The target is a DUF3558 domain-containing protein from Streptomyces.

Target sequence: MFRLKAASRAAVWLAAACVVASCSSSSDGKSLDISGVSCADLLTRTELAGYGVVQGGEFPEGPNGPKNEDFSMCGWNSGPNGRYRLMVALDRTERSNSWVGKKDAAEPIRGFRTSGGRRGGGESVTIATGPGTGSVQVWGTTRKPIRSVAQRVLANLLSRSEDR

Starting nanobody sequence: QVQLAETGGGLVQPGGARTLSCAASESFLRYVLMGWYRQAPGKPRELVAEILGNPPPNYGDSLKGRFTISRDNAANTVNLQMNNLAPEDTALYYCNAFVWKFGDFEDYWGQGTQVTVSS

The two are predicted to dock like this:
Amino acid sequence: MFRLKAASRAAVWLAAACVVASCSSSSDGKSLDISGVSCADLLTRTELAGYGVVQGGEFPEGPNGPKNEDFSMCGWNSGPNGRYRLMVALDRTERSNSWVGKKDAAEPIRGFRTSGGRRGGGESVTIATGPGTGSVQVWGTTRKPIRSVAQRVLANLLSRSEDR
Amino acid sequence: QVQLAETGGGLVQPGGARTLSCAASESFLRYVLMGWYRQAPGKPRELVAEILGNPPPNYGDSLKGRFTISRDNAANTVNLQMNNLAPEDTALYYCNAFVWKFGDFEDYWGQGTQVTVSS
Repeated sequence: MFRLKAASRAAVWLAAACVVASCSSSSDGKSLDISGVSCADLLTRTELAGYGVVQGGEFPEGPNGPKNEDFSMCGWNSGPNGRYRLMVALDRTERSNSWVGKKDAAEPIRGFRTSGGRRGGGESVTIATGPGTGSVQVWGTTRKPIRSVAQRVLANLLSRSEDR
Repeated sequence: QVQLAETGGGLVQPGGARTLSCAASESFLRYVLMGWYRQAPGKPRELVAEILGNPPPNYGDSLKGRFTISRDNAANTVNLQMNNLAPEDTALYYCNAFVWKFGDFEDYWGQGTQVTVSS
């Protein structure tokens, strides 16, 4: 398995003969840079509407406090009388990446380690974005299973990474 | 460790009003989901209201229009204004906070405050 980015912090790395392109069957060595990701990069308006959530976005600065460079939160719901809600947390710390899968490990998504289960009345899926990066957690209740939403988020982030 | 303390319960006449308050021990709660739940004897706990930092508040189906949730980030409190109370609103009301920690969300509950609407 080869990495998209060199794991500059990797101690000992058994580099198999596989060169180049990501091999998607394993999460080891893959990294996806989330340092510049915003809520608009996670899901389009069309995708959000398909999940049954219509309003929200990035938590603003001001009375709710300034953005943290290591952490940002996005949230959407179906409106005052609706039942759907979705949150996506971006945690850009190595600690968050290393914790994914230590509890409630789930099937990888596109070779990235995940964890999941029910949390606070919703479904949760967390994706480790790789050594030296962080994690993305998708939580809520939507028209689609949260794992489907997490798969879409990861696909969008991977597509964004290719364009950069 | 987040601790939640509910206040404002008590006995209320039908048609009356009451404000419940939930104080949180830590000021970082502005990045969390907070809410009120209630449980009548022999019934499951049900959502009354929930509030996030951005989208409008969300309410339980049977409670629309009578209850209003608000958040005071400076005081670290979440309040529930209840109007036009009826005997079916009699329940133990719990504050809930859903807090981001270490790459996961954690669930915190208060001890509850009793609201009793006389019949």

All structures and outcomes here are computed predictions, not experimental measurements.

The first design makes the binder replacements Tyr31→Lys + Gly53→Arg + Phe102→Pro. Tyr31 and Gly53 only graze the target, while Phe102 rests against its Arg95. Predicted affinity decreases. Arg53 forms a salt bridge with target Glu61, but Pro102 loses Arg95, and the binder shifts, breaking a hydrogen bond to target Asn77. The new charge pair apparently cannot offset these losses.

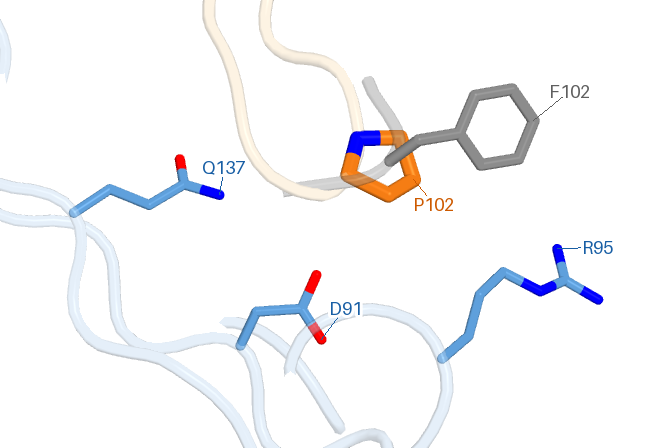
Phe102→Pro, with the old side chain gray, the new one orange, and target Asp91, Arg95 and Gln137 blue. In every panel, a dashed line is a polar contact in that particular model; the discussion ignores those that don't recur across predictions.

Again from the starting sequence, Gly53→Phe + Gly103→Asp changes glycines that brush target Phe59 and Gln137, respectively. Predicted affinity decreases, and no reliable pose emerges, so contacts cannot explain why.

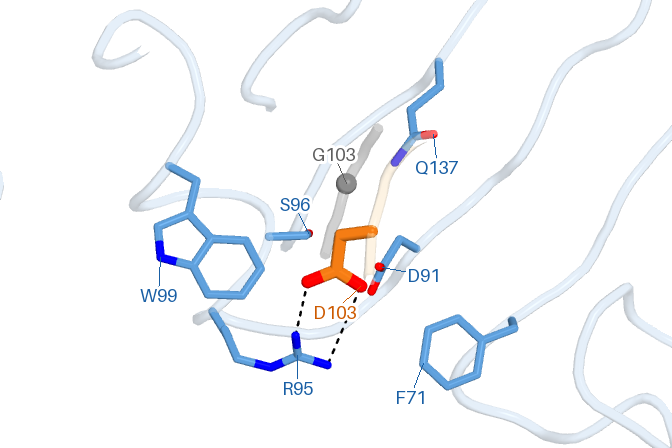
Gly103→Asp near target Asp91, Ser96 and Gln137.

Pro56→Lys + Phe102→Lys + Asp104→Glu alters both CDR2 and CDR3. Pro56 hydrogen-bonds through its backbone to target Asn77, Phe102 meets target Arg95, and Asp104 forms a salt bridge with target Arg119. Predicted affinity decreases, with the binder's placement uncertain, and the starting sequence is kept.

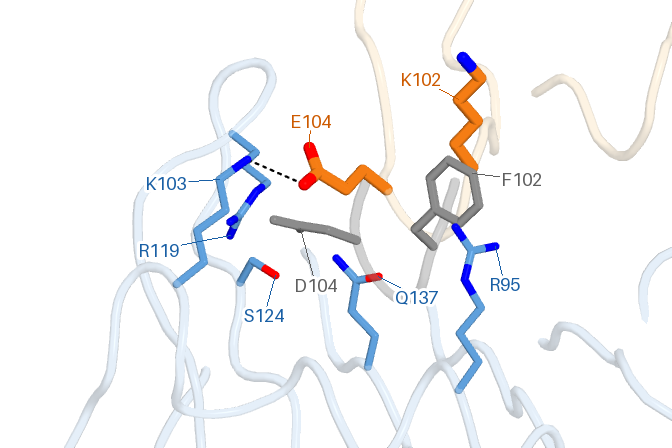
Asp104→Glu and Phe102→Lys near target Arg95, Arg119 and Gln137.

In Arg30→Asn + Leu52→Val + Trp100→Phe, Arg30 is peripheral, Leu52 touches target Met87, and Trp100 lies against target Phe71, Ala89, Asp91 and Gln137. The result is a decrease in predicted affinity. Val52 trades Met87 for target Phe59, and Phe100 gains target Met73 but loses Gln137. The smaller side chains may fill these sites less well.

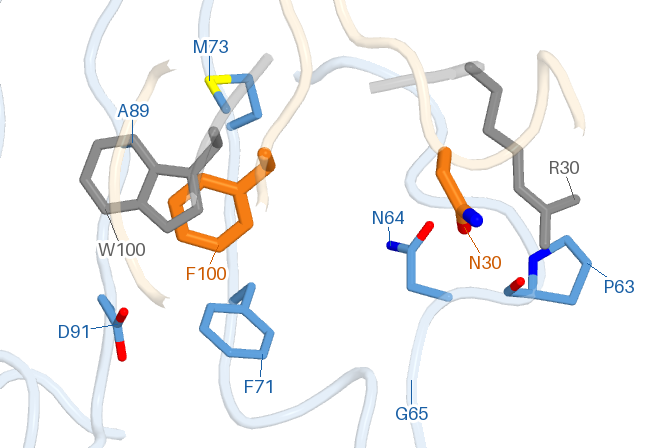
Trp100→Phe and Arg30→Asn with target Pro63, Phe71, Met73 and Asp91.

Gly53→Phe + Trp100→Tyr revisits that tryptophan and the glycine beside target Phe59 and Pro60. Predicted affinity increases greatly, making this the best design so far. In a shifted pose, Phe53 lies against target Glu58, Phe59 and Pro60, while Tyr100 contacts target Met73 and Ala89 and hydrogen-bonds to Asp91. Phenylalanine probably adds buried surface, and tyrosine offers the acid a hydroxyl that Phe100 lacked. Neither replacement can take sole credit, and Phe53 did not bring a gain when paired with Asp103.

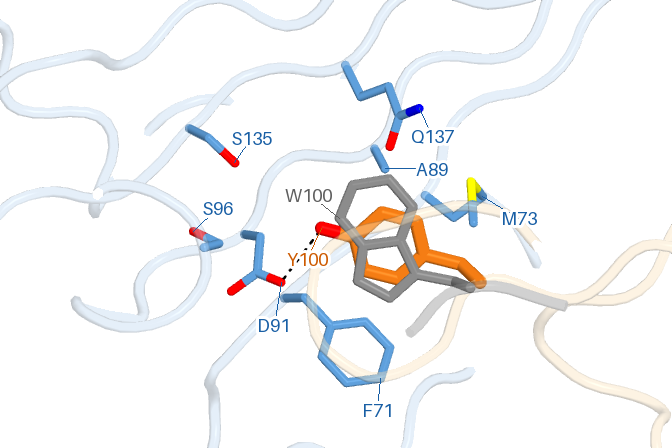
Trp100→Tyr among target Met73, Ala89, Asp91 and Gln137.

With Phe53 and Tyr100 carried forward, the next design tries Val32→Ile + Tyr100→Pro + Asp107→Tyr. Val32 and Asp107 skim target Phe59 and Gly120, and Tyr100 bonds to target Asp91. Predicted affinity decreases sharply. Ile32 and Tyr107 gain contacts, but Pro100 loses the hydrogen bond. Removing the aromatic ring and constraining the backbone probably cost more than those contacts return.

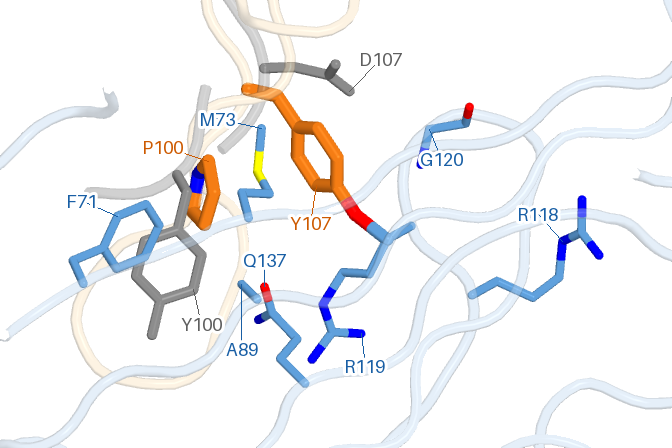
Tyr100→Pro and Asp107→Tyr with target Phe71, Met73, Arg119 and Gly120.

Val32→Leu + Phe98→Tyr + Asp107→Asn changes the same two peripheral residues along with Phe98, which touches target Met87, Arg119, Gly120 and Trp139. There is a large decrease in predicted affinity. Tyr98 hydrogen-bonds to Trp139 and Leu32 reaches target Met73, while binder Tyr31 loses its packing. The contacts give no clear cause, though a hydroxyl may be awkward to bury here.

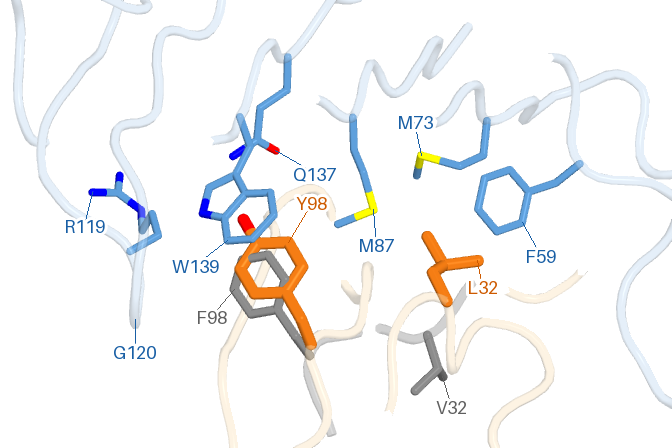
Phe98→Tyr and Val32→Leu with target Phe59, Met73, Met87 and Trp139.

Asn58→Ser + Phe98→Leu + Phe102→Arg replaces that same ring, plus two residues now only lightly touching target Gly79 and Arg95, respectively. Predicted affinity increases, and all three replacements join the best design so far. Leu98 keeps target Arg119 and Trp139, Ser58 stays peripheral, and Arg102 sits near the like charge of Arg95. The pose shifts, bringing binder Val32 onto target Met73 and binder Leu52 onto target Phe59, and letting binder Asn54 hydrogen-bond to the target's Glu58 backbone. This resettling may explain the gain, but no single replacement is isolated.

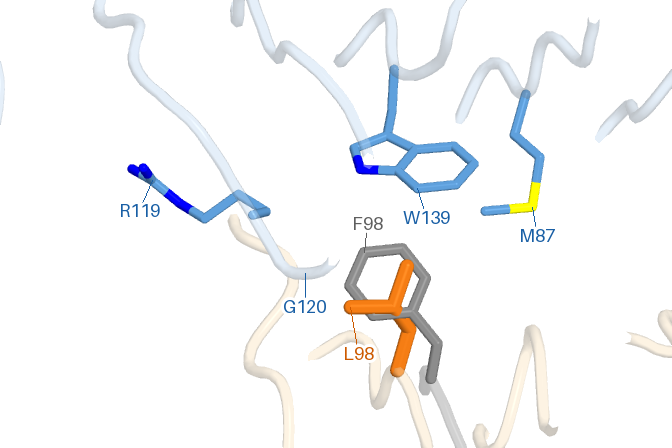
Phe98→Leu beside target Met87, Arg119 and Trp139.

On this new base comes Pro56→Arg + Asp104→Glu. Pro56 contacts target Gln55 and Asn77, and Asp104 engages both target Arg119 and Gln137. Predicted affinity decreases steeply. Arg56 moves to target Gly56, and Glu104 keeps the salt bridge but loses the hydrogen bond to Gln137. Glutamate may be too long to serve both partners.

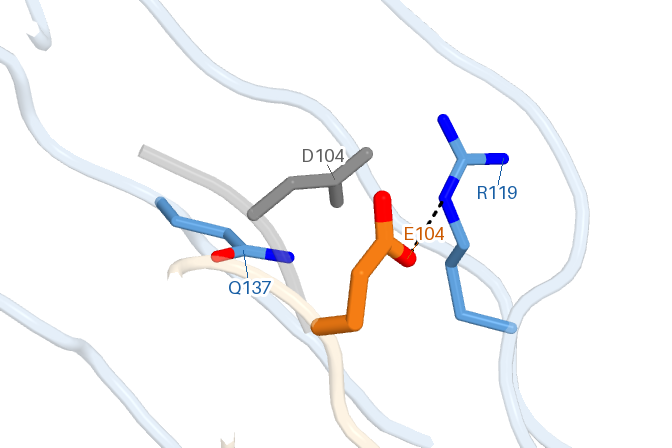
Asp104→Glu with target Arg119 and Gln137.

Tyr31→Phe + Pro56→Arg + Asp104→Glu repeats that pair and also changes Tyr31, which now has no stable target contact. Predicted affinity decreases relative to the best design so far. Phe31 finds no steady partner, Arg56 hardly reaches the target, and Glu104 again misses target Gln137, suggesting the same weaknesses.

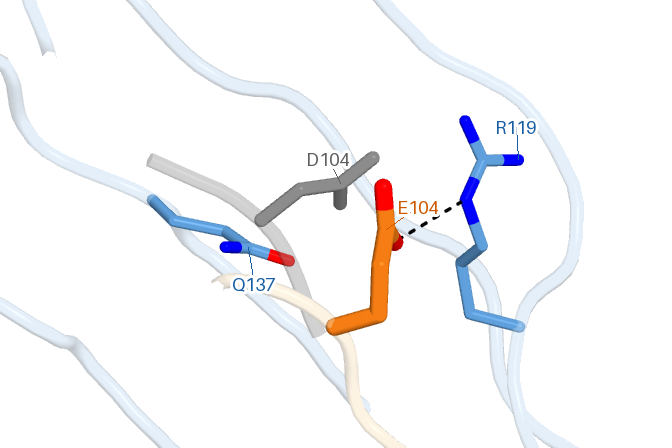
Asp104→Glu beside target Arg119 and Gln137.

Arg30→Gly + Asp104→Glu leaves Pro56 alone and removes a side chain that now leans on target Phe71. Predicted affinity decreases markedly. Gly30 makes no lasting contact, and Glu104 retains only its salt bridge to target Arg119. Keeping the charge seems insufficient, although the lost Phe71 contact may also matter.

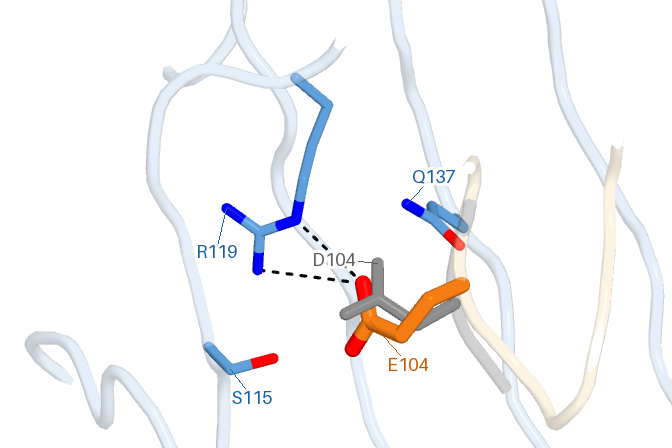
Asp104→Glu near target Ser115, Arg119 and Gln137.

Arg30→Gly + Asn54→Asp + Asp104→Glu additionally changes the asparagine bonded to the target's Glu58 backbone. Again, predicted affinity decreases greatly. Gly30 and Asp54 both disengage, and Glu104 lacks the bond to target Gln137. Aspartate has no amide to donate a hydrogen bond and may be repelled by Glu58.

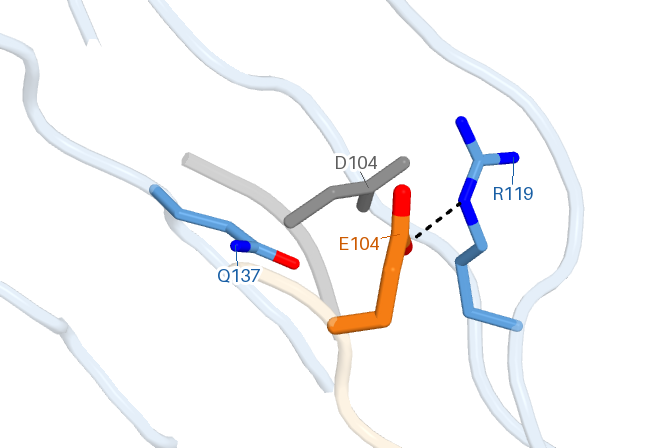
Asp104→Glu alongside target Arg119 and Gln137.

Next is Leu33→Ile + Pro55→Ser + Arg102→Ser. Leu33 touches target Met87 and Trp139, Pro55 nestles against target Gln55, Gly56 and Gly75 through Asn77, and Arg102 lies near target Arg95. Predicted affinity decreases. Ile33 keeps its partners and the like-charge pairing disappears, but Ser55 makes little contact and its binder neighbours Asn54 and Pro56 lose their hydrogen bonds. Proline probably supplies both packing and loop shape.

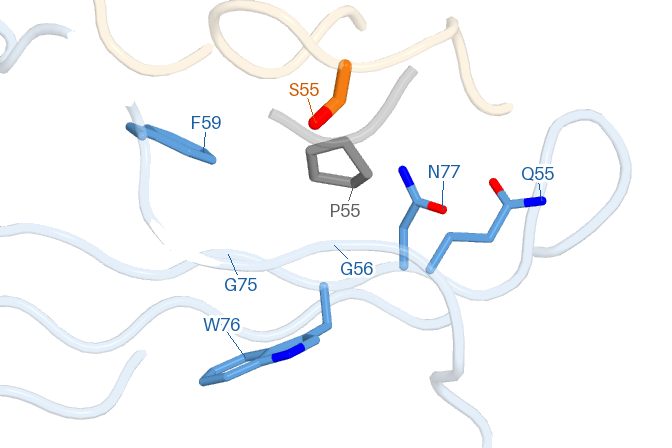
Pro55→Ser near target Gln55, Trp76 and Asn77.

Phe53→Ile + Asn54→Asp + Pro55→Gly changes three consecutive contact residues, including the ring spanning target Phe59, Pro60 and Asn64 through Pro66. A large decrease in predicted affinity follows. Ile53 reaches only Phe59, Asp54 loses the hydrogen bond, and Gly55 comes away. The loop likely becomes less complementary and more flexible.

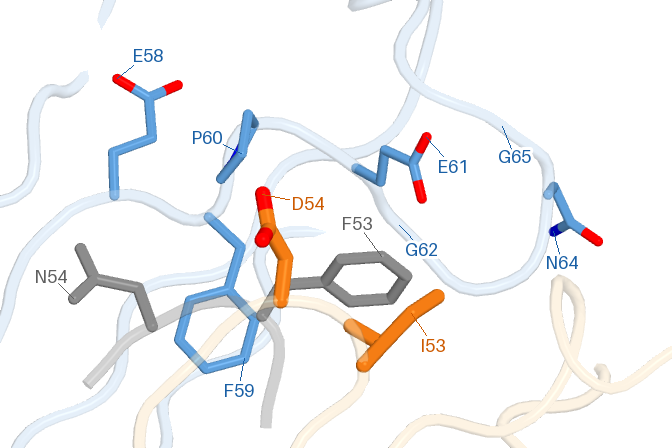
Phe53→Ile and Asn54→Asp with target Glu58, Phe59 and Pro60.

Arg30→Gly + Pro56→Arg changes the partners of target Phe71 and Asn77 while retaining binder Asp104. Predicted affinity decreases. Gly30 gains a backbone hydrogen bond with target Pro63, but Arg56 has no stable contact and binder Asn54 and Pro55 lose interactions. Pro56 may help hold those neighbours in place.

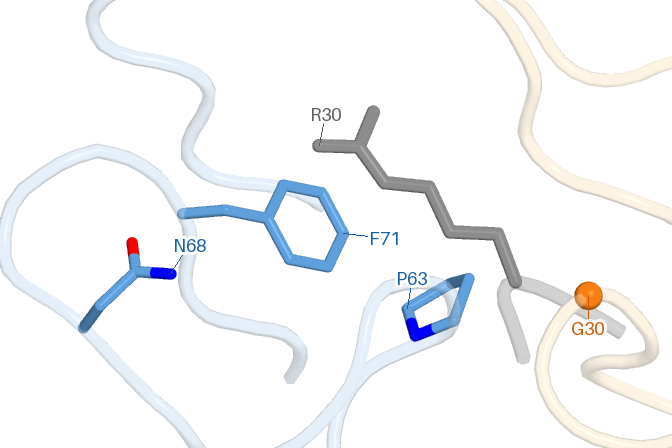
Arg30→Gly near target Pro63, Asn68 and Phe71.

Asn54→Glu + Tyr100→Arg + Phe105→Tyr replaces the hydrogen-bond partners of target Glu58 and Asp91, along with a ring seated among target Met73, Met87, Arg119, Gln137 and Trp139. Predicted affinity decreases strongly. Without a dependable pose the cause is uncertain, though all three replacements add polarity at packed sites.

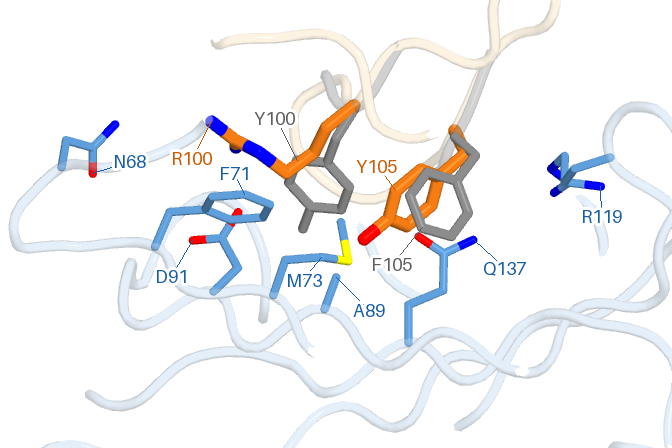
Phe105→Tyr and Tyr100→Arg laid onto the earlier pose, with target Met73, Asp91 and Gln137.

In Leu29→Arg + Tyr59→Met + Phe105→Lys, Leu29 touches target Asn64, Tyr59 shares a backbone hydrogen bond with target Pro80, and Phe105 covers the patch around target Trp139. Predicted affinity decreases substantially, again without a reliable pose. Placing a charged lysine on that largely nonpolar patch is one plausible cause.

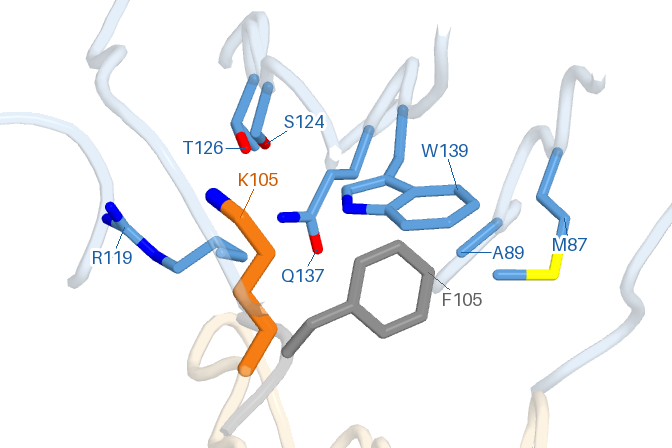
Phe105→Lys laid onto the earlier pose, with target Met87, Arg119 and Trp139.

Asn54→Lys + Pro56→Val changes the residues hydrogen-bonded to target Glu58 and Asn77. Predicted affinity decreases. Both new residues merely graze the target, and binder Pro55 between them loses much of its packing, suggesting that this segment works as a unit.

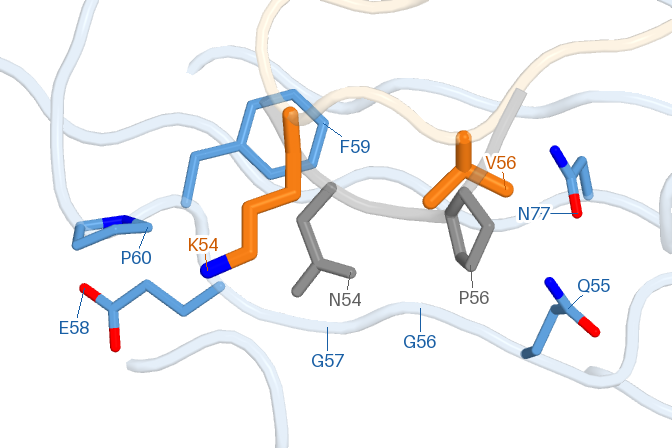
Asn54→Lys and Pro56→Val with target Gln55, Glu58, Pro60 and Asn77.

The best design overall carries Gly53→Phe + Asn58→Ser + Phe98→Leu + Trp100→Tyr + Phe102→Arg. Its predicted affinity is far higher than that of the starting nanobody, and its interface is modelled with confidence.

Final sequence: QVQLAETGGGLVQPGGARTLSCAASESFLRYVLMGWYRQAPGKPRELVAEILFNPPPSYGDSLKGRFTISRDNAANTVNLQMNNLAPEDTALYYCNALVYKRGDFEDYWGQGTQVTVSS

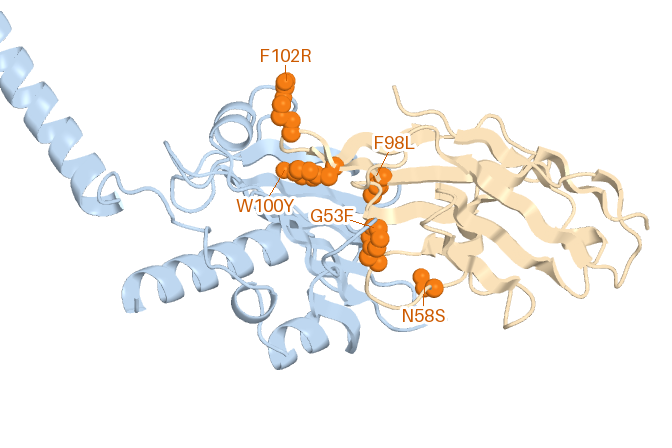
The final complex, with the target pale blue, the binder pale orange, and side chains that differ from the start as orange spheres.

The predictions favor a binder that holds this target mainly through CDR2 and CDR3, though individual roles are inferred from combined replacements. In CDR2, they favor an aromatic ring at 53 against target Phe59 and Pro60, asparagine at 54 for the target's Glu58 backbone, and prolines at 55 and 56 beside target Asn77. Binder Glu50, never varied, pairs with target Arg85.

In CDR3, they favor nonpolar leucine at 98 beside target Trp139, tyrosine at 100 to bond with target Asp91, a short acid at 104 to reach both target Arg119 and Gln137, and phenylalanine at 105 over target Met73, Met87 and Trp139. They disfavor charges at binder positions 54, 56, 100 and 105, loss of the CDR2 prolines, glycine at 30, and even the conservative Asp104→Glu. A new salt bridge or hydrogen bond appears to be worth little when it comes at the expense of these contacts.